# Tuning an antibody against a FecR domain protein

The starting design is an antibody Fv that sits on its target mainly through its light-chain loops. The target is a FecR domain-containing protein from unclassified Acidobacteriota. All structures and binding effects here are computed predictions, not measurements.

Target sequence: MTSIQPATVPSAAVLSTWQSHTWDNGISLTQVSALDRVFVRTRNSLYEIIVSSPASGDVLVRGGEFFPEFTSARVAGATLGGSFLKLRSIHVGFRLELSLGQSFVLTSPVERIDVATDVSVSG

Starting design: VH: EVQLQQSGPELVKPGASVKMSCKASGYTFTDAYMHWVKQKPGQGLEWIGFIYPSDGDTKYNEKFKGKATLTSDKSSSTAYMELSSLTSKDSAVYYCARQLYFDPIMRYWGQGTTLTVSS VL: DVLMTQTPLSLPVSLGDQASISCRSSQSLVTGDIYIGVEWYLQKPGQSPKLLIYKTSYRDSGVPDRFSGSGSGTDFTLKISRVEAEDLGVYYCFQSLQDKGTFGGGTKLEIK

The two are predicted to dock like this:
């Protein structure tokens, strides 16, 4: 009998599970180009992210109840809500942490990530 | 809301064992880690270890291996710590503290259990 | 084995003073692309510890903005911009690198 398991994520409190986790269902912001658009579907919302600076993780983000208009933020990374953060990345099964200077937004779990080459910006 | 109710004070003789409890309510017990922390009178906090009730996995501070045993009972939402071969050095307040996987470590703490080992 | 060295051990203040508490880890709290950071707890006499700061600089819900955390690498600081009577007690930093937690030795904030 094959049981169906939930999507495997590391333990929020066990660093070794983060080090051994296969980080292949997501993106690092260093792997996208400036002005690329990243669409992040979470359990509760859709976020549209324009990458301003891939190296620093600076973005403009719109979506959900937190961002009715494009807002400057930084992608801090992927987290399960504990002390650990996979830096500058967005991963399915994790929550997206966005820094707003002295505050932050933590999304519901990410379900889908789409990266689009934005032809509307080609001017 | 989230509550961690620890068992009452214990007075025990050297060489005995004691098992103390931490009953959880207000959250899904199997979704969180339970940490245990020791504090000797007038001294600082010392991390003992944690248990993850979902699968029974544990991690211990090396100082407490062989001294502390962490277990849990999913059906009663209760975590347990057993301390063996008690000496006066084990006299302390012992806290349980919950870490939920989307919360920072040890956001919610029990009230503490005072253990006195009479020498 | 990560040691957390906390200074000072005792910090006498007058109400309204700024207070600064230092915590140093024996190892960097970043490994690979994984960030850990530190947490800060306050324990008042006769009470359980209460979380103040996590991930080095994020205040827990309900923590006044006079508390701020900062740091990187191995050096971390908790600051209180204007000490109030409710802030007195013992402060602890904490880390969980290598899946094993370690508290600093504590700093007692008290009226001089």
């Amino acid at each position: 009998m094959t049981s169906i398991q939930p999507a495997t994520v590391p333990s929020a409190a066990v660093l070794s599970t983060w080090q051994s986790h296969t980080w292949d269902n997501g993106i690092s912001l260093t792997q996208v180009s400036a002005l690329d658009r990243v669409f992040v579907r979470t359990r509760n919302s859709l976020y549209e992210i324009i990458v301003s600076s891939p190296a620093s993780g600076d973005v403009l983000v719109r979506g959900g109840e937190f961002f009715p208009e494009f807002t400057s933020a930084r992608v801090a990374g992927a987290t399960l809500g504990g002390s650990f953060l996979k830096l500058r990345s967005i991963h399915v099964g994790f929550r997206l942490e966005l820094s707003l200077g002295q505050s932050f937004v933590l999304t519901s779990p990410v379900e889908r990530i789409d990266v689009a080459t934005d032809v509307s910006v080609s001017g | 809301e989230v509550q961690l109710q620890q068992s009452g004070p214990e007075l025990v003789k050297p060489g005995a064992s004691v098992k103390m409890s931490c009953k959880a309510s207000g959250y899904t017990f199997t979704d969180a880690y339970m940490h245990w922390v020791k504090q000797k009178p007038g001294q600082g906090l010392e991390w003992i270890g944690f248990i993850y009730p979902s699968d029974g996995d544990t991690k211990y501070n090396e100082k407490f291996k062989g001294k502390a045993t962490l277990t849990s009972d999913k059906s009663s939402s209760t975590a347990y710590m057993e301390l063996s071969s008690l000496t006066s050095k084990d006299s302390a307040v012992y806290y349980c503290a919950r870490q939920l996987y989307f919360d920072p470590i040890m956001r919610y703490w029990g009230q503490g259990t005072t253990l006195t080992v009479s020498s | 084995d990560v040691l957390m060295t906390q200074t000072p051990l005792s910090l006498p203040v007058s109400l309204g003073d700024q207070a600064s508490i230092s915590c140093r880890s024996s190892q960097s709290l970043v490994t690979g692309d994984i960030y850990i950071g530190v947490e800060w707890y306050l324990q008042k006499p006769g009470q359980s510890p209460k979380l103040l700061i996590y991930k080095t600089s994020y205040r827990d819900s309900g923590v006044p903005d006079r508390f701020s955390g900062s740091g990187s690498g191995t050096d971390f600081t908790l600051k209180i911009s204007r000490v109030e009577a409710e802030d007195l007690g013992v402060y602890y930093c904490f880390q969980s690198l290598q899946d094993k937690g370690t508290f600093g030795g504590g700093t007692k904030l008290e009226i001089k």

Numbering runs sequentially along each chain, without an antibody numbering scheme. Residues with no heavy-chain or light-chain label belong to the target.

Light-chain CDR-L1 pairs its backbone with Leu85 and Leu87 and covers Leu15, Trp18 and Phe84. CDR-L2 reaches Glu97 and Phe104, while CDR-L3 meets the start of a helix at Leu15 and Ser16. The heavy chain adds contacts around Ser11, Ala13, Val14 and Leu80.

## Round 1

Is binding left intact by swapping heavy-chain phenylalanine 50 to methionine and phenylalanine 102 to asparagine, plus light-chain isoleucine 36 to phenylalanine and lysine 55 to valine? No, predicted binding is severely impaired.

Originally, the heavy-chain phenylalanines touch Val14 and Arg95, light-chain Ile36 rests on Leu15 and Phe84, and light-chain Lys55 forms a salt bridge with Glu97. Valine cannot keep that bridge, but the variant has no reliable pose and no single swap can be blamed.

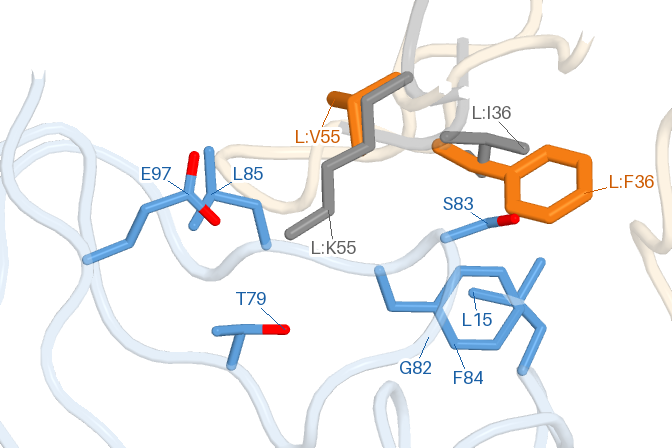
Light-chain lysine 55 to valine and isoleucine 36 to phenylalanine, with old side chains gray, new ones orange, and target residues including Leu15, Phe84 and Glu97 blue. Each close-up shows one of several predicted models, with close polar atoms joined by dashes; the text counts only contacts that most of the models share.

## Round 2

Quick check on heavy-chain aspartate 103 to tryptophan with light-chain isoleucine 34 to leucine, tyrosine 35 to phenylalanine and aspartate 99 to serine: gain, loss, or wash? A large predicted loss.

In the starting design, light-chain Ile34 and Tyr35 lie against Trp18 and Leu87 respectively, light-chain Asp99 hydrogen-bonds to the helix, and heavy-chain Asp103 grazes Gly81 and Gly82. The variant cannot be placed with confidence, leaving the cause open.

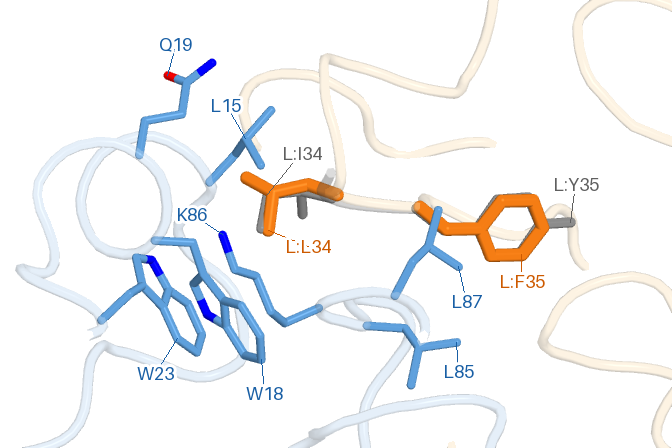
Light-chain isoleucine 34 to leucine and tyrosine 35 to phenylalanine, near target Leu15, Trp18 and Leu87.

## Round 3

Does swapping light-chain aspartate 99 to valine hurt or help? It hurts predicted binding.

The aspartate hydrogen-bonds to the backbone of Leu15 and Ser16 and to the Ser16 side chain. Valine keeps only the contact with Val14, and nearby packing from both chains loosens. A carboxylate suits the exposed amides at the start of a helix, so losing that cap probably explains the drop.

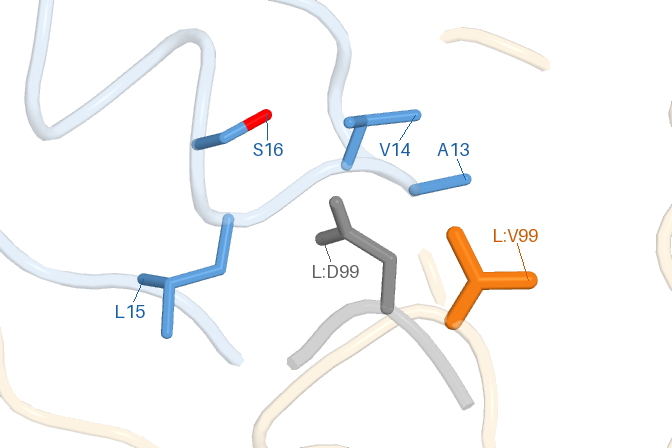
Light-chain aspartate 99 to valine, beside target Val14, Leu15 and Ser16.

## Round 4

Does binding survive heavy-chain aspartate 103 to serine with light-chain glutamate 39 to histidine, tyrosine 58 to lysine and leucine 97 to phenylalanine? No, it is predicted to be far worse.

Beforehand, light-chain Glu39 hydrogen-bonds to Ser83, light-chain Tyr58 engages Glu97 and Phe104, and light-chain Leu97 touches Leu15. Heavy-chain Asp103 is peripheral. Several patches change together, and no dependable pose emerges to show which matters.

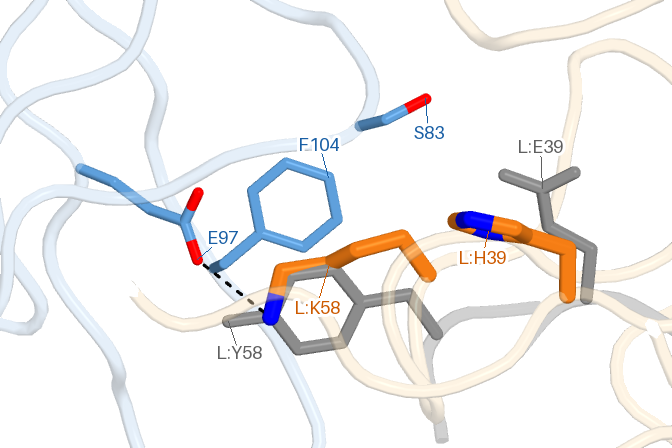
Light-chain tyrosine 58 to lysine and glutamate 39 to histidine, with target Ser83, Glu97 and Phe104.

## Round 5

Is light-chain tyrosine 58 to serine a gain, a loss, or a wash? A predicted gain, and it becomes the current lead.

Serine still touches Phe104 but gives up the hydrogen bond and packing with Glu97. Elsewhere, light-chain Gly37 and Lys55 gain backbone hydrogen bonds with Ser83, and light-chain Tyr54 meets Gly82, though light-chain Ile34 leaves Lys86. The smaller residue may let the light chain settle against the Gly82 and Ser83 loop.

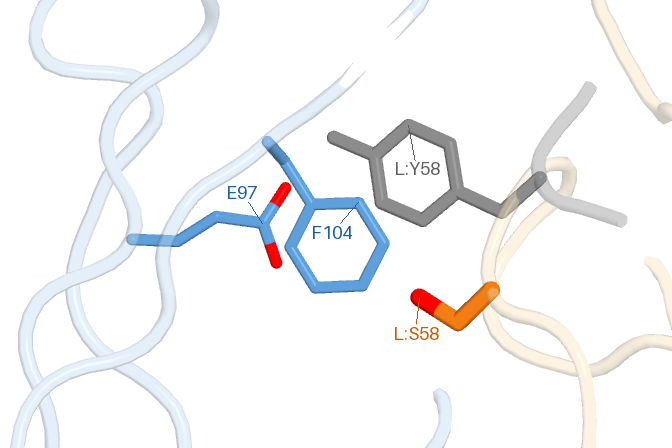
Light-chain tyrosine 58 to serine, beside target Glu97 and Phe104.

## Round 6

Does heavy-chain tyrosine 33 to asparagine help or hurt? It hurts modelled binding badly.

In the current lead, this CDR-H1 ring lies against Val14. Asparagine is shorter and more polar, so it plausibly covers that hydrophobic side chain poorly, although the variant yields no trustworthy pose to confirm this.

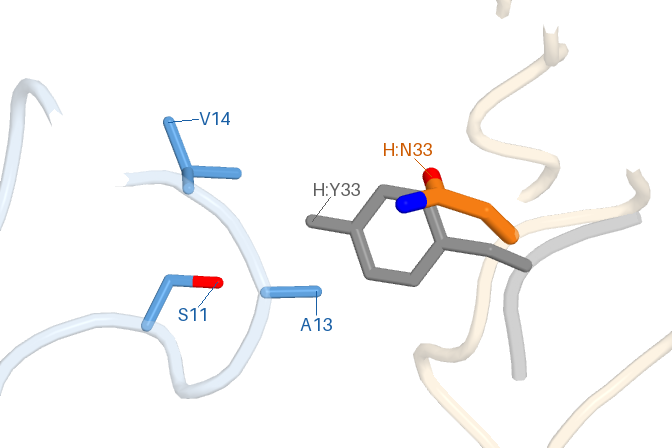
Heavy-chain tyrosine 33 to asparagine, laid onto the earlier design's pose near target Ser11, Ala13 and Val14.

## Round 7

Does light-chain aspartate 99 to glutamine leave binding intact? No, predicted binding falls sharply.

The aspartate nestles against Val14 and Leu15 and hydrogen-bonds to the Leu15 backbone. With glutamine, the complex has no convincing arrangement. Glutamine is longer and uncharged, which suggests that polarity alone is not enough here.

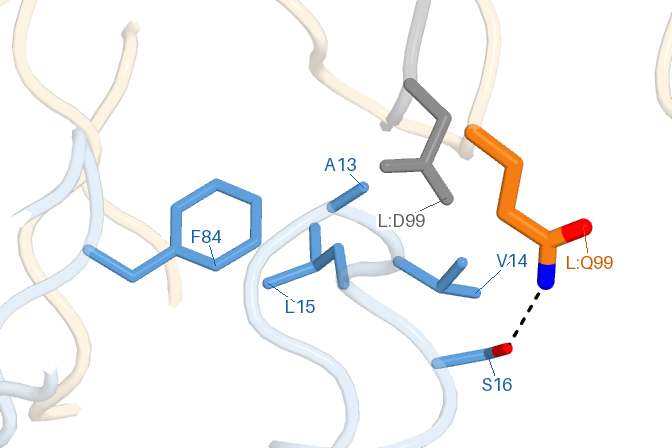
Light-chain aspartate 99 to glutamine, with target Val14, Leu15 and Ser16.

## Round 8

Take heavy-chain aspartate 103 to glutamate with light-chain tyrosine 35 to asparagine, serine 57 to arginine and aspartate 99 to tyrosine: gain, loss, or wash? A large computed loss.

Heavy-chain Asp103 and light-chain Ser57 only skim the target, whereas light-chain Tyr35 covers Leu85 and Leu87. Removing the helix cap is a likely contributor, but without a reliable pose the contacts cannot settle it.

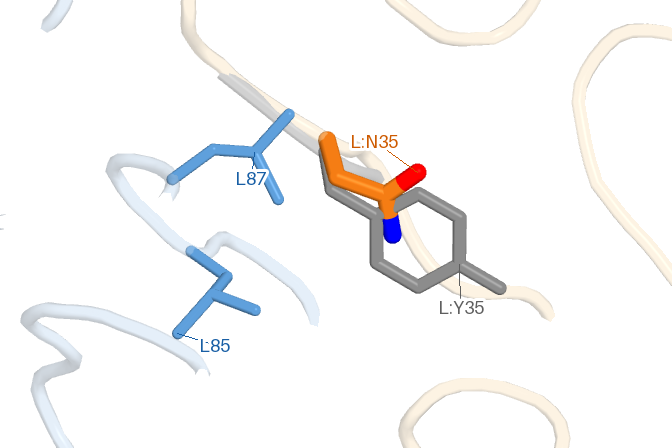
Light-chain tyrosine 35 to asparagine, beside target Leu85 and Leu87.

## Round 9

Does light-chain glycine 37 to asparagine hurt or help? It hurts greatly in the prediction.

Asparagine keeps the backbone pairing with Ser83 and even adds a hydrogen bond and packing there. However, light-chain Tyr54 loses Gly82, and light-chain Lys55 trades its hold on Ser83 for contact with Phe104. A side chain here seems to crowd its neighbours off the target loop.

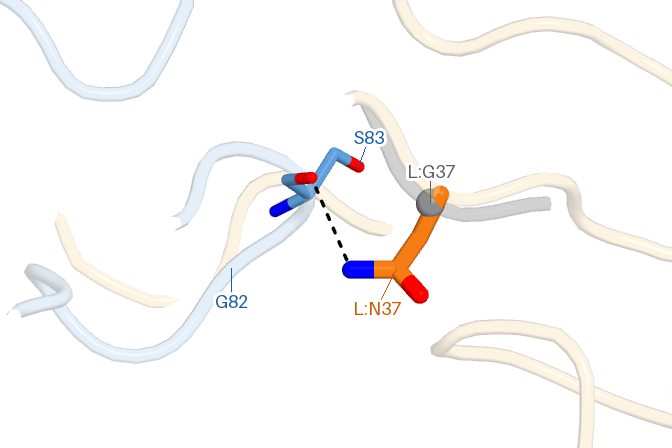
Light-chain glycine 37 to asparagine, next to target Gly82 and Ser83.

## Round 10

Is binding preserved by heavy-chain proline 104 to glycine? Yes, and it is predicted to improve, making this the current lead.

Both residues merely brush the target near Ala13 and Ser83, but neighbouring heavy-chain Ile105 now rests on Gly82. Removing proline's rigid ring may free CDR-H3 to fit more closely.

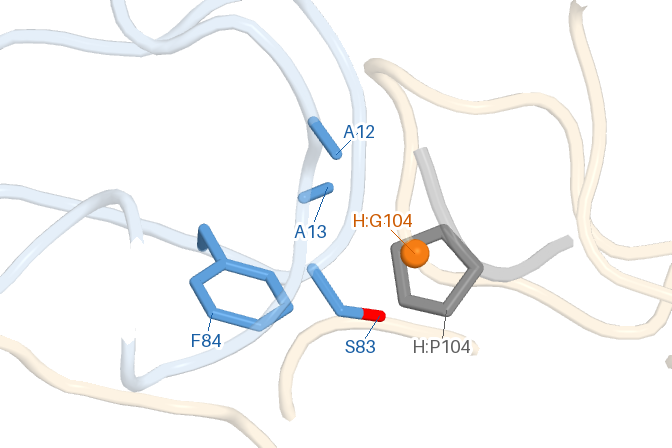
Heavy-chain proline 104 to glycine, among target Ala12, Ala13, Ser83 and Phe84.

## Round 11

Quick check on light-chain isoleucine 36 to alanine: gain, loss, or wash? A predicted loss.

Isoleucine spans Leu15 and Phe84, while alanine reaches only Phe84. No new contact appears elsewhere, so the likely cost is hydrophobic packing lost without compensation.

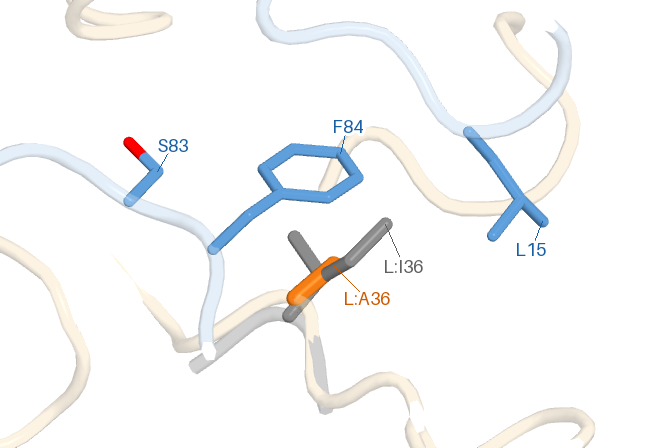
Light-chain isoleucine 36 to alanine, with target Leu15, Ser83 and Phe84.

## Round 12

Does it help or hurt to combine heavy-chain phenylalanine 102 to tyrosine with light-chain valine 30 to serine, aspartate 33 to glutamate and aspartate 99 to serine? It hurts predicted binding severely.

Light-chain Glu33 preserves the contacts with Lys86 and Leu87. However, light-chain Ser30 lets go of Leu87, light-chain Ser99 drops the helix hydrogen bonds, and heavy-chain Tyr102 hardly reaches Leu80. Light-chain bonds to Ser83 also vanish, although heavy-chain Asp103 gains a bond there. The damage may well be shared.

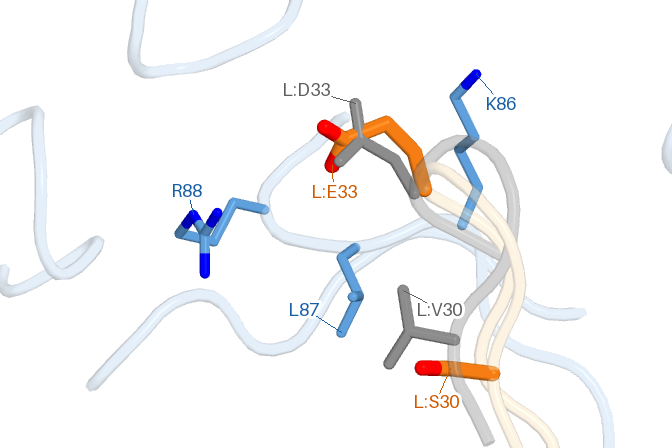
Light-chain aspartate 33 to glutamate and valine 30 to serine, near target Lys86, Leu87 and Arg88.

## Round 13

Does binding survive heavy-chain isoleucine 105 to leucine with light-chain isoleucine 36 to alanine, serine 58 to tyrosine and serine 96 to asparagine? Yes, predicted binding improves, and all four swaps enter the current lead.

Light-chain Asn96 hydrogen-bonds to the Ala13 backbone, where serine had no lasting contact. The restored light-chain Tyr58 regains Glu97 and lies against Phe104, and light-chain Lys55 adds a bond to Thr79. Heavy-chain Leu105 stays on Gly82, while light-chain Ala36 again loses Leu15.

The added contacts may outweigh that loss, but no swap is isolated. Since serine outperforms tyrosine at light-chain position 58 in round 5, the preference there may depend on its surroundings.

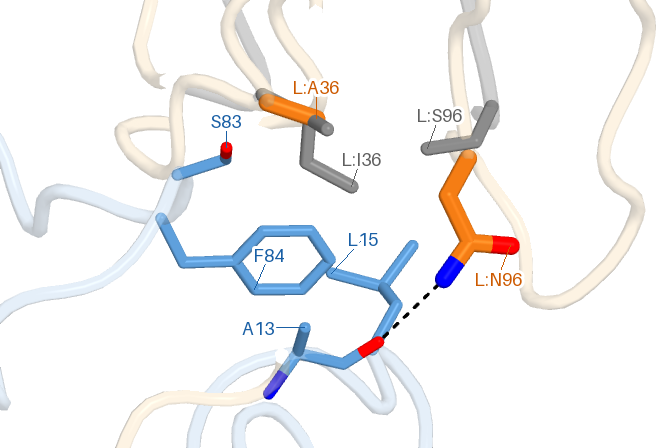
Light-chain isoleucine 36 to alanine and serine 96 to asparagine, with target Ala13, Leu15 and Phe84.

## Round 14

Is light-chain aspartate 99 to isoleucine a gain, a loss, or a wash? A large predicted loss.

Isoleucine makes no stable contact, forfeiting both the helix hydrogen bonds and the packing against Val14 and Leu15. Other contacts reshuffle, and light-chain Gly37 unpairs from Ser83. As with valine, the likely problem is a hydrocarbon side chain that cannot cap the helix.

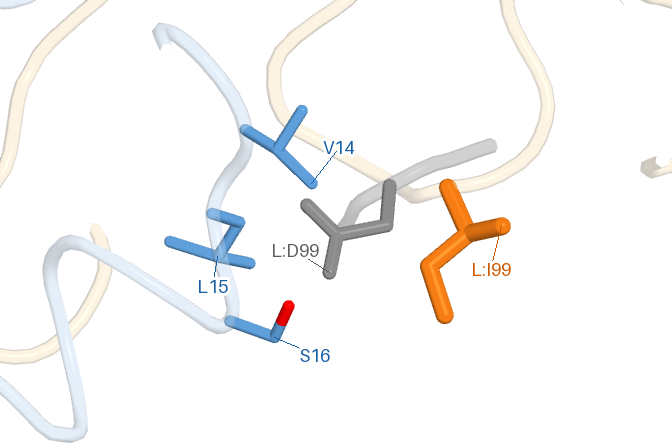
Light-chain aspartate 99 to isoleucine, beside target Val14, Leu15 and Ser16.

## Round 15

Does it hurt or help to swap heavy-chain tyrosine 33 to asparagine, glutamine 99 to arginine and tyrosine 101 to alanine, plus light-chain glycine 37 to aspartate? It hurts computed binding badly.

The heavy-chain tyrosines hold the loop from Val9 to Val14, which their replacements only graze. Heavy-chain Arg99 gains a hydrogen bond to Ser83. Light-chain Asp37 keeps its backbone pairing, but light-chain Tyr54 and Lys55 lose contacts with Gly82 and Ser83, echoing round 9. Lost rings and crowding could both contribute.

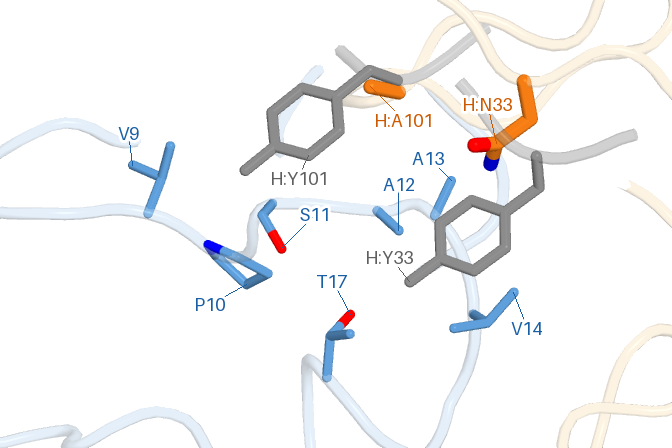
Heavy-chain tyrosine 101 to alanine and tyrosine 33 to asparagine, along target Val9 through Val14.

## Round 16

Does light-chain tyrosine 35 to arginine leave binding intact? Yes, predicted binding is essentially untouched, and the current lead stays as it is.

Arginine retains the backbone bond with Leu85 and the contact with Leu87, though it no longer packs against Leu85. Backbone pairing needs no particular side chain, and arginine's long hydrocarbon stem probably stands in for part of the ring.

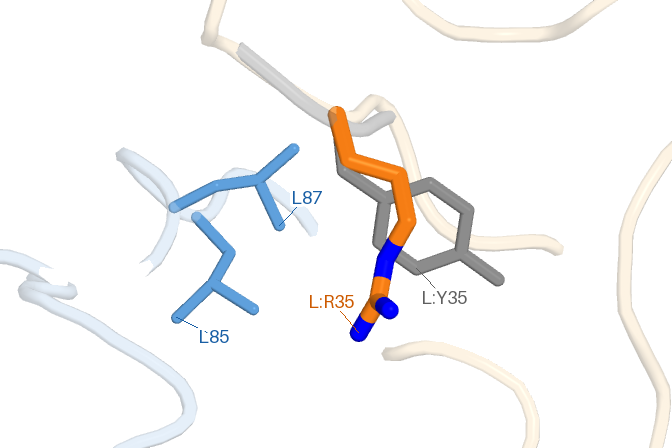
Light-chain tyrosine 35 to arginine, beside target Leu85 and Leu87.

## Round 17

Take heavy-chain tyrosine 101 to isoleucine: gain, loss, or wash? A large predicted loss.

Tyrosine hydrogen-bonds to the Val9 backbone, lies across Pro10 and Ser11, and pairs its backbone with Ala12. Isoleucine instead touches Ala12 and pairs with Ala13, while heavy-chain Tyr33 loses Ser11 and heavy-chain Leu105 loses Gly82. The ring and hydroxyl appear to hold CDR-H3 in register.

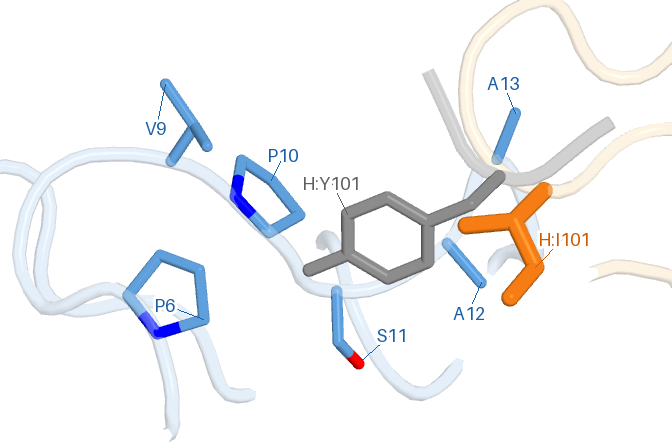
Heavy-chain tyrosine 101 to isoleucine, along target Val9 through Ala13.

## The best design and what the target wants

The best design comes from round 13: VH: EVQLQQSGPELVKPGASVKMSCKASGYTFTDAYMHWVKQKPGQGLEWIGFIYPSDGDTKYNEKFKGKATLTSDKSSSTAYMELSSLTSKDSAVYYCARQLYFDGLMRYWGQGTTLTVSS VL: DVLMTQTPLSLPVSLGDQASISCRSSQSLVTGDIYAGVEWYLQKPGQSPKLLIYKTSYRDSGVPDRFSGSGSGTDFTLKISRVEAEDLGVYYCFQNLQDKGTFGGGTKLEIK

It differs from the start by heavy-chain proline 104 to glycine and isoleucine 105 to leucine, and light-chain isoleucine 36 to alanine and serine 96 to asparagine. Its predicted binding is far better, and its interface is modelled with confidence.

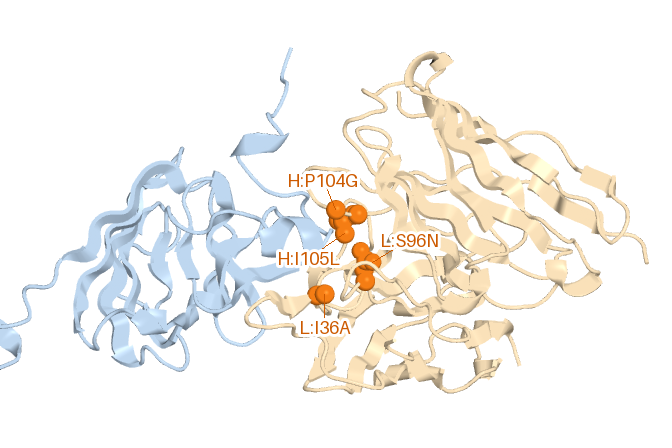
The whole final complex, with the target pale blue, the binder pale orange, and side chains that differ from the start as orange spheres.

The predictions favor a short, charged aspartate at light-chain 99, facing the helix at Leu15 and Ser16, and tyrosines at heavy-chain 33 and 101 along the preceding loop. They also favor a close fit around Gly82 and Ser83, with glycine at light-chain 37 and heavy-chain 104.

In the favored pose, CDR-L1 pairs with the Leu85 to Leu87 strand and offers nonpolar surface to Leu15, Trp18 and Phe84, while light-chain Asp33 and Lys55 match the charges of Lys86 and Glu97. Light-chain 35 accepts tyrosine or arginine. Light-chain Asn96 and Ala36, the return of light-chain Tyr58, and heavy-chain Leu105 are supported only as a group.

The predictions argue against replacing the helix-capping aspartate, shrinking either heavy-chain tyrosine, putting asparagine at light-chain 37, or trimming light-chain Ile36 on its own.